Q: How does a binder grip a helical surface where acidic side chains, which favor water, surround a patch of alanines, valines and tyrosines? That is the problem this site on a hemerythrin-like, metal-binding protein poses for a nanobody.

The target is: MAFLKWSESLSVHVTEIDEQHQKLIQLINTLHDAMLEKKGKEVLGKILDELAAYTVYHFSTEEKYMEQCGYPGLAFHKKEHDTFVGKVESLIQDYQANKLGITIELMTFLKDWVSNHIQITDKKYSDTFNKNGII

The starting nanobody is: EVQLVESGGGVVQPGGSLRLSCAASGFTQRIVTAYWYRQAAGIERELIARIIGDRFIYYVDSVKGRFTISRDNSENTMYLQMNSLRAEDTGLYYCAARTYYSISGGREEYWGQGTLVTVSS

In silico complex, binder last:
Amino acid sequence: MAFLKWSESLSVHVTEIDEQHQKLIQLINTLHDAMLEKKGKEVLGKILDELAAYTVYHFSTEEKYMEQCGYPGLAFHKKEHDTFVGKVESLIQDYQANKLGITIELMTFLKDWVSNHIQITDKKYSDTFNKNGII
Amino acid sequence: EVQLVESGGGVVQPGGSLRLSCAASGFTQRIVTAYWYRQAAGIERELIARIIGDRFIYYVDSVKGRFTISRDNSENTMYLQMNSLRAEDTGLYYCAARTYYSISGGREEYWGQGTLVTVSS
């Protein structure tokens, strides 16, 4: 059973963004499974780096579309993105310094943040994007 | 066409400094991750620095405190400032970049040709 499951309830009605959300979910599940299988530091570190890189890419896609559409919620949405990126940056730094392992508490934070952000904050842009031809 | 072109390599005495540049052109997708690799003679290419976006930075232990990776998003250029150079820093320095695209969740990696750094007394 996957740690975080995609369902149609997570759709933001934009095909490209739904694909990116599914990839983020896949990366979170890969990190979680690797943690449970007690994979070594190098393996977990590579998965964490890919998750960070894909997060940066994904947030850039959303923010680009918000700018193109003149979405009035851009400033608030970007602030949520920046706060999350700052948290992930701290965790990666501590992980690289051997101060912190990948724990179930961390995985639960990532799962809850991503699912809540998609369901609450991302869905707010759906109508605006669709009206501007971003489907 | 997509290109990465390194410059700034050369011969320098121990303790000296060099700044490497990597100019990116022809990219239609945003560069998400920039890398600097080093290859000394007889050794496999080694990742020495990486920056994801503009803030997730990694350095290999041997260069921490001496090298600084940075990028200029407006110029699509990546940099490696190398200070306090040592003889063991001699090698061919490559930049690399990774982009992402949404279809299939795929990614592409691009490599420069390398620029030679020689540290000798």

A: It has to cover the nonpolar patch while leaving nearby charges paired or hydrated. Every structure and outcome here comes from a computed model of the interface, and none is measured. Numbering is sequential along each chain, not by an antibody scheme.

Q: What happens in the first step, replacing the binder's Gly53 with Arg?

A: Gly53, in CDR2, only grazes target Val56. With Gly53 to Arg, predicted affinity is far lower. No reliable complex emerges, perhaps because a long side chain has no room so near the helix.

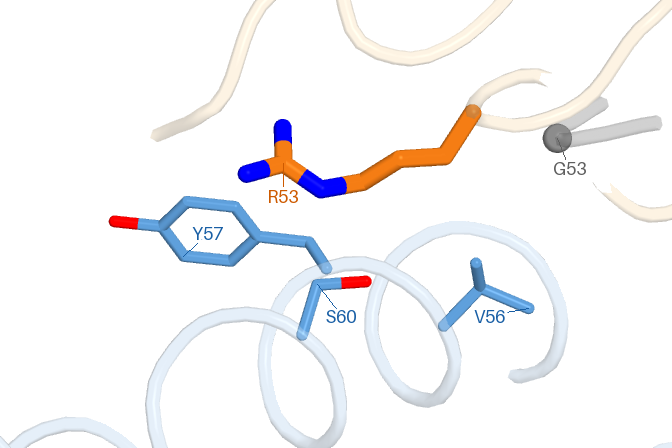
Gly53 to Arg beside target Val56, Tyr57 and Ser60, with the old side chain gray, the new one orange and target residues blue. The close-ups each come from a single predicted structure, whose polar contacts are dashed; the text counts only contacts that most of the models share.

Q: What about Ser102 to Pro with Ser104 to Thr, in CDR3?

A: Ser102 hydrogen-bonds to target Glu16, Gln20 and Tyr57, while Ser104 has no lasting contact. The pair lowers predicted affinity. Pro102 merely brushes Glu16 and Tyr57, Thr104 stays free, and binder Val32 loses target Val56. Proline cannot donate hydrogen bonds, a likely cost, though neither replacement is tested alone.

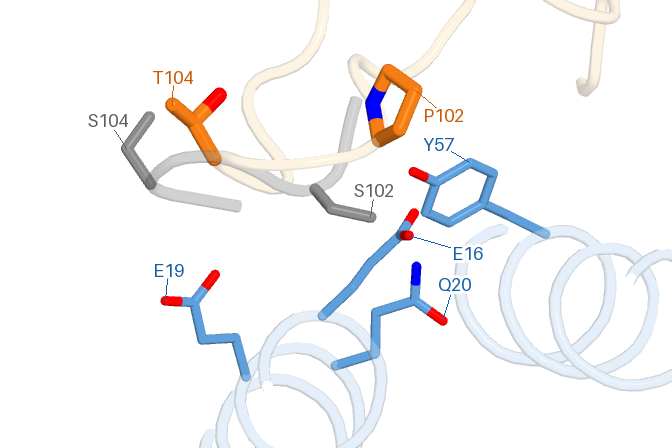
Ser102 to Pro and Ser104 to Thr, with target Glu16, Glu19, Gln20 and Tyr57.

Q: And Val32 to Phe with Arg55 to Tyr?

A: Val32, in CDR1, rests against target Ala53, Val56 and Tyr57. Arg55, in CDR2, lies along target Val85 and forms a salt bridge with Glu89. Predicted affinity is much lower, and the binder's placement becomes uncertain. Crowding at 32, lost charge at 55, or both could be responsible.

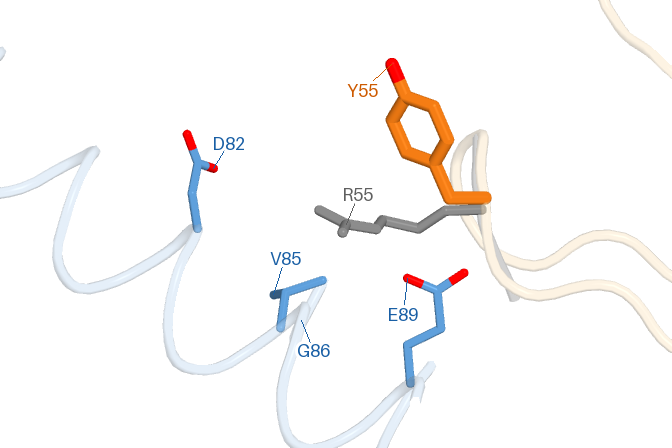
Arg55 to Tyr, laid onto the earlier pose, near target Val85 and Glu89.

Q: How does Gly53 to Ser with Ile57 to Thr fare?

A: These CDR2 residues lightly touch target Val56 and Gln96, respectively. Predicted affinity is lower. Both light contacts persist, but binder Val32 no longer packs against Val56. As with arginine, a side chain at 53 may disturb the fit, although Thr57 could contribute.

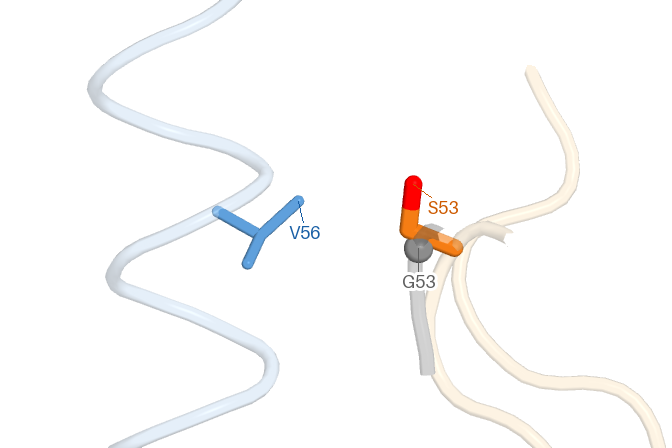
Gly53 to Ser beside target Val56.

Q: What does Arg55 to Lys do?

A: It changes the residue bridging to target Glu89 and covering Val85, and predicted affinity stays about level. Lysine packs against Glu89 without the salt bridge, so that bridge seems dispensable here, at least when a positive charge remains. The starting design is still the running best.

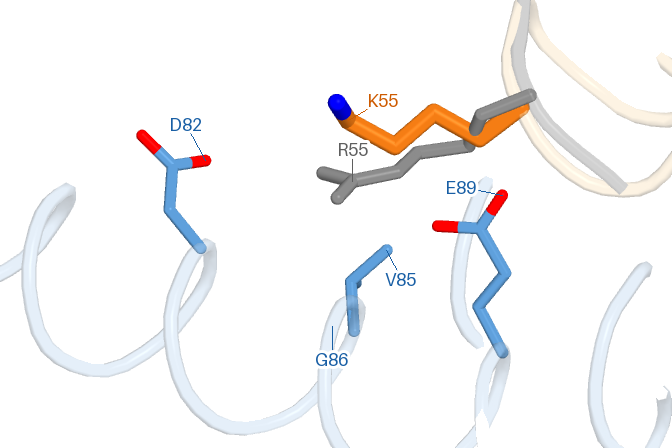
Arg55 to Lys near target Asp82, Val85 and Glu89.

Q: What about Ile52 to Val with Phe56 to Ile, in CDR2?

A: Ile52 sits against target Asp49, Ala52, Ala53 and Val56. Phe56 spans target Ala52, Val56, Val85, Val88, Glu89 and Ile92. The result is far lower predicted affinity, with no dependable docking. Shrinking both together may leave too little to fill this largely nonpolar surface.

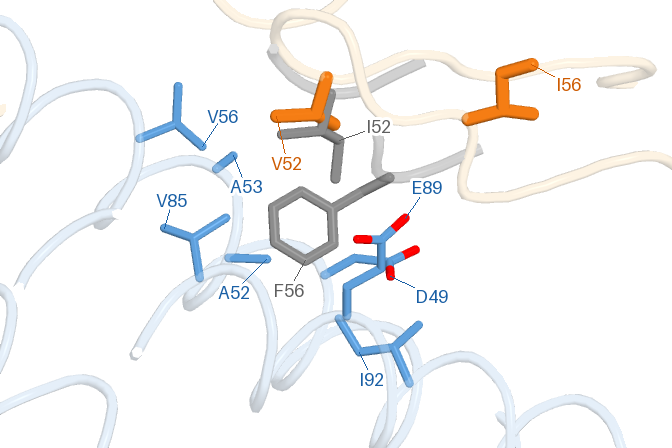
Ile52 to Val and Phe56 to Ile, laid onto the earlier pose, with target Ala52, Val56, Val85 and Ile92.

Q: And Val32 to Trp alone?

A: This is the valine against target Ala53, Val56 and Tyr57. Predicted affinity is far lower, and the model cannot settle on a complex. The large indole probably does not fit that space.

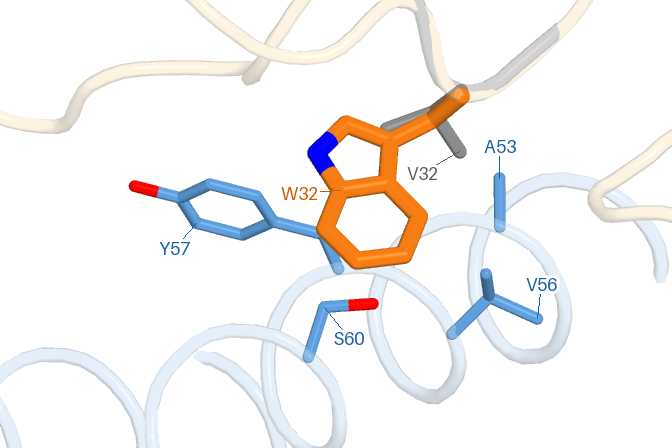
Val32 to Trp, laid onto the earlier pose, with target Ala53, Val56 and Tyr57.

Q: What comes of Ile57 to Ser with Tyr100 to Val?

A: Ile57 skims target Gln96. Tyr100, in CDR3, hydrogen-bonds to target Glu50 and nestles against Ala53, Tyr54 and Tyr57. Predicted affinity is much lower, with no trustworthy placement. Losing the ring is the likelier cause, given its broader contact, but this step cannot separate the two.

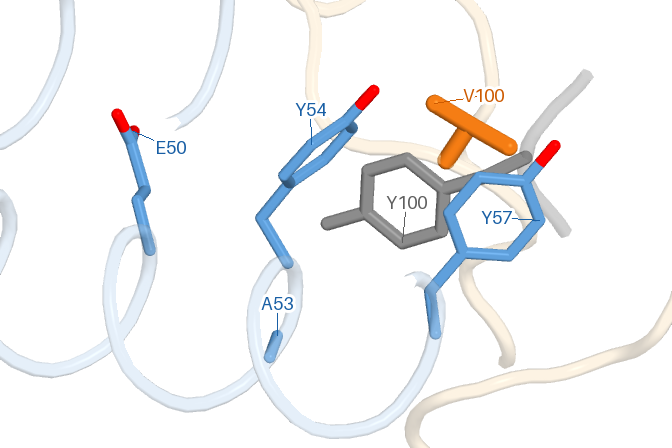
Tyr100 to Val with target Glu50, Ala53, Tyr54 and Tyr57.

Q: How about Arg98 to Met with Tyr101 to Pro, in CDR3?

A: Arg98 forms a salt bridge with target Glu50, and Tyr101 grazes target Tyr57. Predicted affinity is higher, and both replacements enter the running best. Met98 just reaches target Ala53, and Pro101 has no stable contact. Binder Val32 loses its packing with Val56, Arg55 its packing with Glu89, and Tyr100 its hydrogen bond to Glu50. These contacts do not explain the gain; proline may stiffen the loop, or methionine may be easier to bury than a charge.

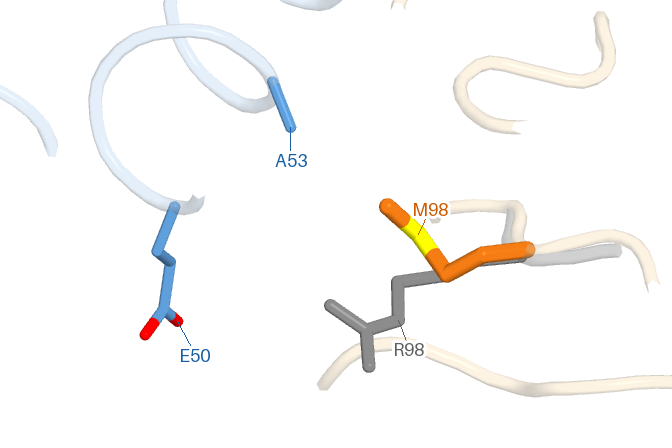
Arg98 to Met near target Glu50 and Ala53.

Q: What about Phe56 to Ile with Ile103 to Tyr?

A: Phe56 still covers its broad patch, including target Val56, Val85 and Ile92, while Ile103, in CDR3, has no regular partner. This pair gives higher predicted affinity and is carried forward. Ile56 packs only against target Glu89 and Ile92, binder Arg55 regains its packing with Glu89, and Tyr103 makes no lasting contact in this model. The cause is unclear, but isoleucine is evidently acceptable at 56 here, which casts suspicion on Val52 in the earlier pairing.

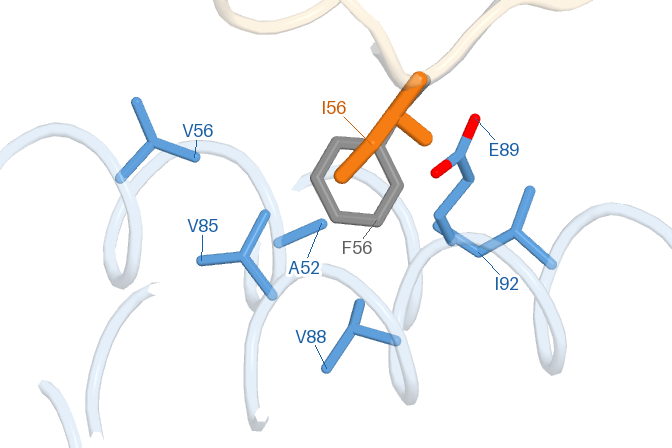
Phe56 to Ile with target Val56, Val85, Glu89 and Ile92.

Q: And Arg107 to Ser?

A: This CDR3 arginine pairs with target Glu50 in the starting design but is unengaged in the running best. Predicted affinity is essentially unchanged. Serine is equally unengaged, which probably explains the indifference, and Arg107 stays.

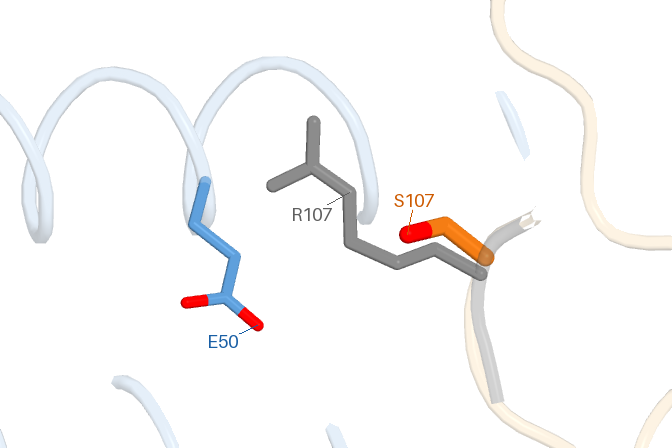
Arg107 to Ser near target Glu50.

Q: What follows from Ile57 to Leu with Tyr100 to Asp?

A: Ile57 still skims target Gln96, and Tyr100 leans on target Tyr54 and Tyr57. Predicted affinity is far lower. The binder shifts: Asp100 holds nothing, Leu57 makes a backbone hydrogen bond to target Glu89, and Arg55 trades Glu89 for target Asp82. Swapping an aromatic ring for a negative charge near target Glu50 plausibly drives this.

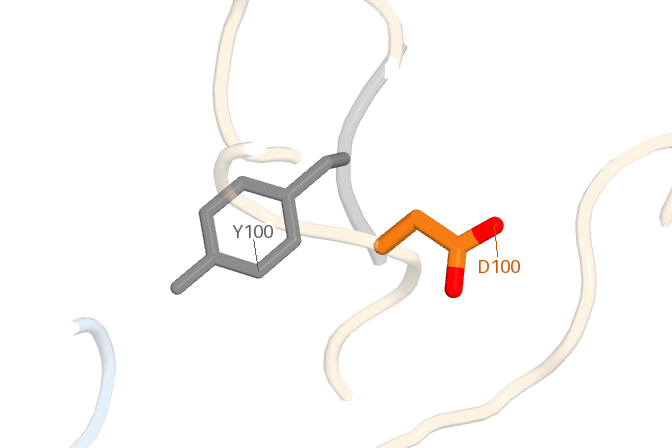
Tyr100 to Asp, with the old binder laid onto the new pose and no target residue close enough to draw.

Q: How does Val32 to Met fare?

A: Val32 now touches target Ala53 and Tyr57. Methionine leaves predicted affinity much lower. It contacts Val56 and Tyr57 but loses Ala53, while binder Arg55 switches to target Asp82 and binder Ile56 leaves target Ile92. Even a flexible larger residue seems to unsettle CDR2.

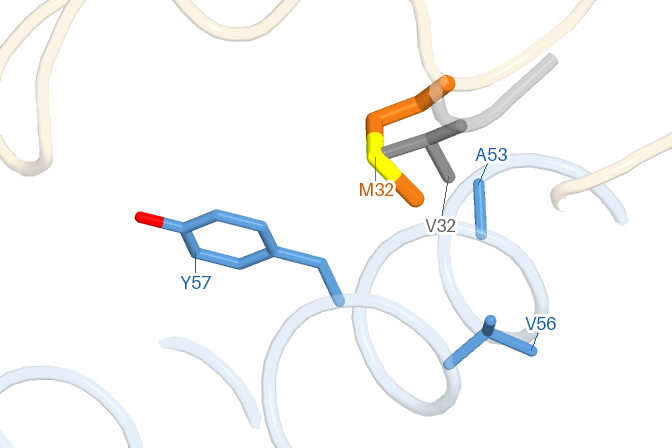
Val32 to Met with target Ala53, Val56 and Tyr57.

Q: And Ile52 to Met?

A: Ile52 covers target Asp49, Ala52, Ala53 and Val56. Predicted affinity is lower with methionine, which keeps all but Val56. Binder Ile56 slips from target Ile92 to Val85, and Arg55 hydrogen-bonds to the backbone of target Asp82. Isoleucine's particular size and shape probably fit better.

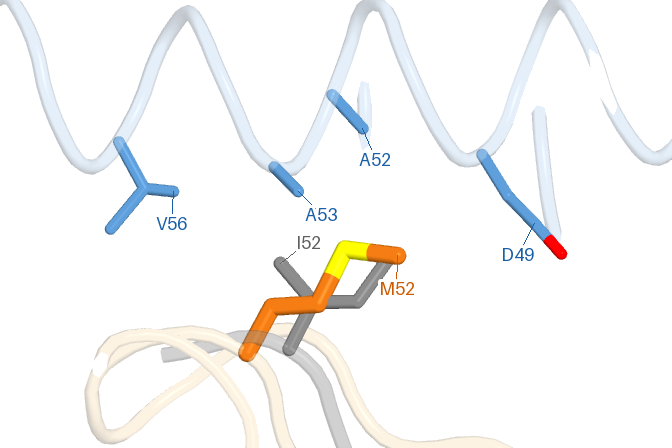
Ile52 to Met with target Asp49, Ala52, Ala53 and Val56.

Q: What about Tyr58 to Thr with Met98 to Val?

A: Tyr58, in CDR2, lies against target Gln96, and Met98 brushes target Ala53. Predicted affinity comes out lower. Thr58 retains Gln96, Val98 loses touch, and binder Arg55 stops packing against Glu89. New contacts, from binder Arg50 to target Asp49 and binder Ile57 to target Gln93, apparently do not compensate. Either smaller side chain may cover too little surface.

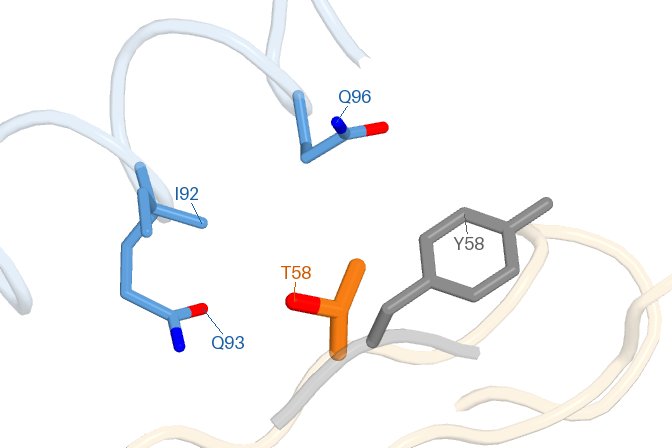
Tyr58 to Thr with target Ile92, Gln93 and Gln96.

Q: What does Arg30 to Asp do?

A: Arg30, in CDR1, hydrogen-bonds to target Ser60 at the start but has no steady partner in the running best. Predicted affinity is higher, and the replacement is kept. Asp30 forms a salt bridge with target Lys64, probably turning repulsion into attraction at a positive spot on an otherwise acidic site.

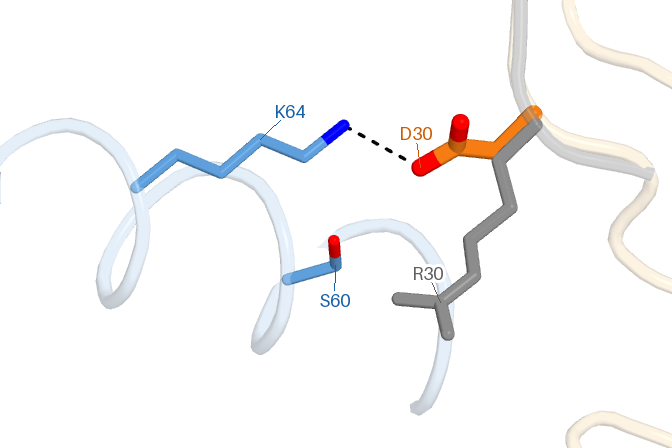
Arg30 to Asp near target Ser60 and Lys64.

Q: And Val32 to Leu with Arg50 to Ala?

A: Val32 rests on target Ala53 and Tyr57, and Arg50, in CDR2, pairs with target Asp49. Predicted affinity is far lower. Neither new residue holds the target, and the binder moves, breaking Asp30's bridge to Lys64 and sending Arg55 from target Glu89 to Glu63 and Asp82. Extra bulk and the lost charge pair may both matter.

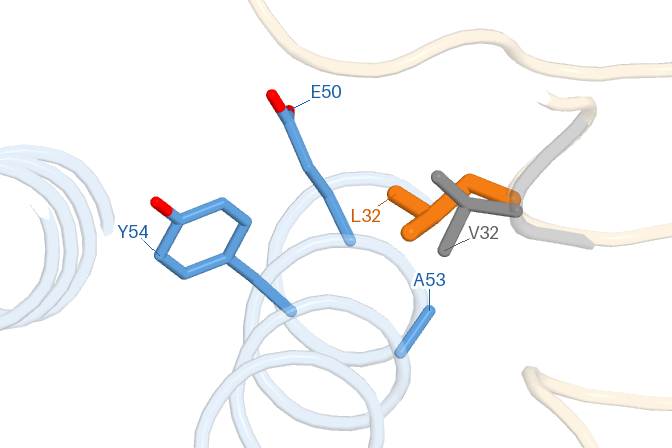
Val32 to Leu, with the old binder laid onto the new pose, near target Glu50, Ala53 and Tyr54.

Q: How about Ile52 to Phe with Arg55 to Met?

A: Ile52 fills the patch around target Ala52 and Ala53, while Arg55 touches target Val85 and bridges to Glu89. Predicted affinity is much lower, and no convincing complex forms. The ring may be too bulky, and methionine removes a charge suited to this acidic edge.

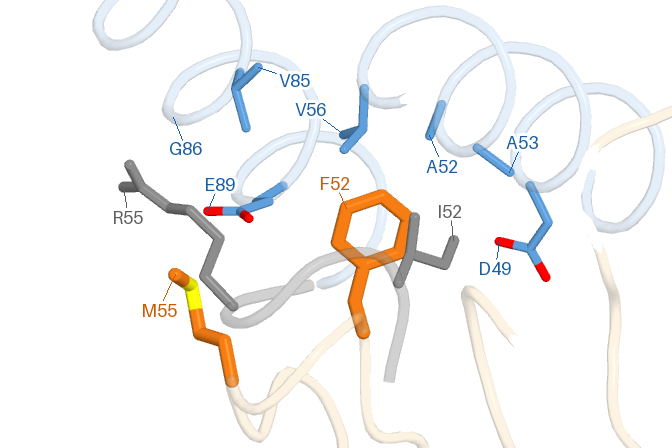
Ile52 to Phe and Arg55 to Met, with target Ala52, Ala53, Val85 and Glu89.

Q: Which design is best overall?

A: The one carrying Arg30 to Asp, Phe56 to Ile, Arg98 to Met, Tyr101 to Pro and Ile103 to Tyr. Its predicted affinity is far higher than the starting design's, and in its confidently modelled interface Tyr103 packs against target Glu16 and Glu19.

Its sequence is: EVQLVESGGGVVQPGGSLRLSCAASGFTQDIVTAYWYRQAAGIERELIARIIGDRIIYYVDSVKGRFTISRDNSENTMYLQMNSLRAEDTGLYYCAAMTYPSYSGGREEYWGQGTLVTVSS

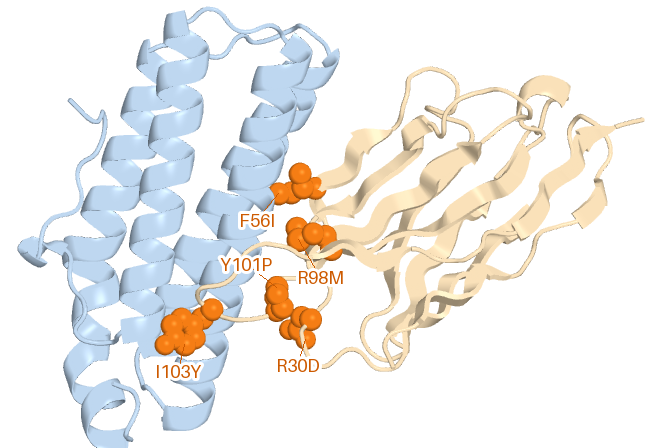
The final complex, with the target pale blue, the binder pale orange and side chains that differ from the start as orange spheres.

Q: So what does this target want from a binder?

A: The predictions favor a closely fitted nonpolar center: valine at binder position 32 and isoleucine at 52 around target Ala53, and an aromatic ring at 100 against target Tyr54 and Tyr57. Beside these sit a hydrophobic residue at 56, where isoleucine can suffice, and Tyr58 against target Gln96.

Around that center they favor locally matched charges: binder Asp30 for target Lys64, Arg50 for target Asp49, and arginine or lysine at 55 near target Glu89. Salt bridges to target Glu50 appear unnecessary. Met98 with Pro101, and Ile56 with Tyr103, have support only as pairs.

They disfavor enlarging binder Val32, reshaping Ile52 or adding a side chain at Gly53. With less certainty, since those replacements come in pairs, they also disfavor removing the ring at 100, the charge at 50 or the hydrogen bonding at 102.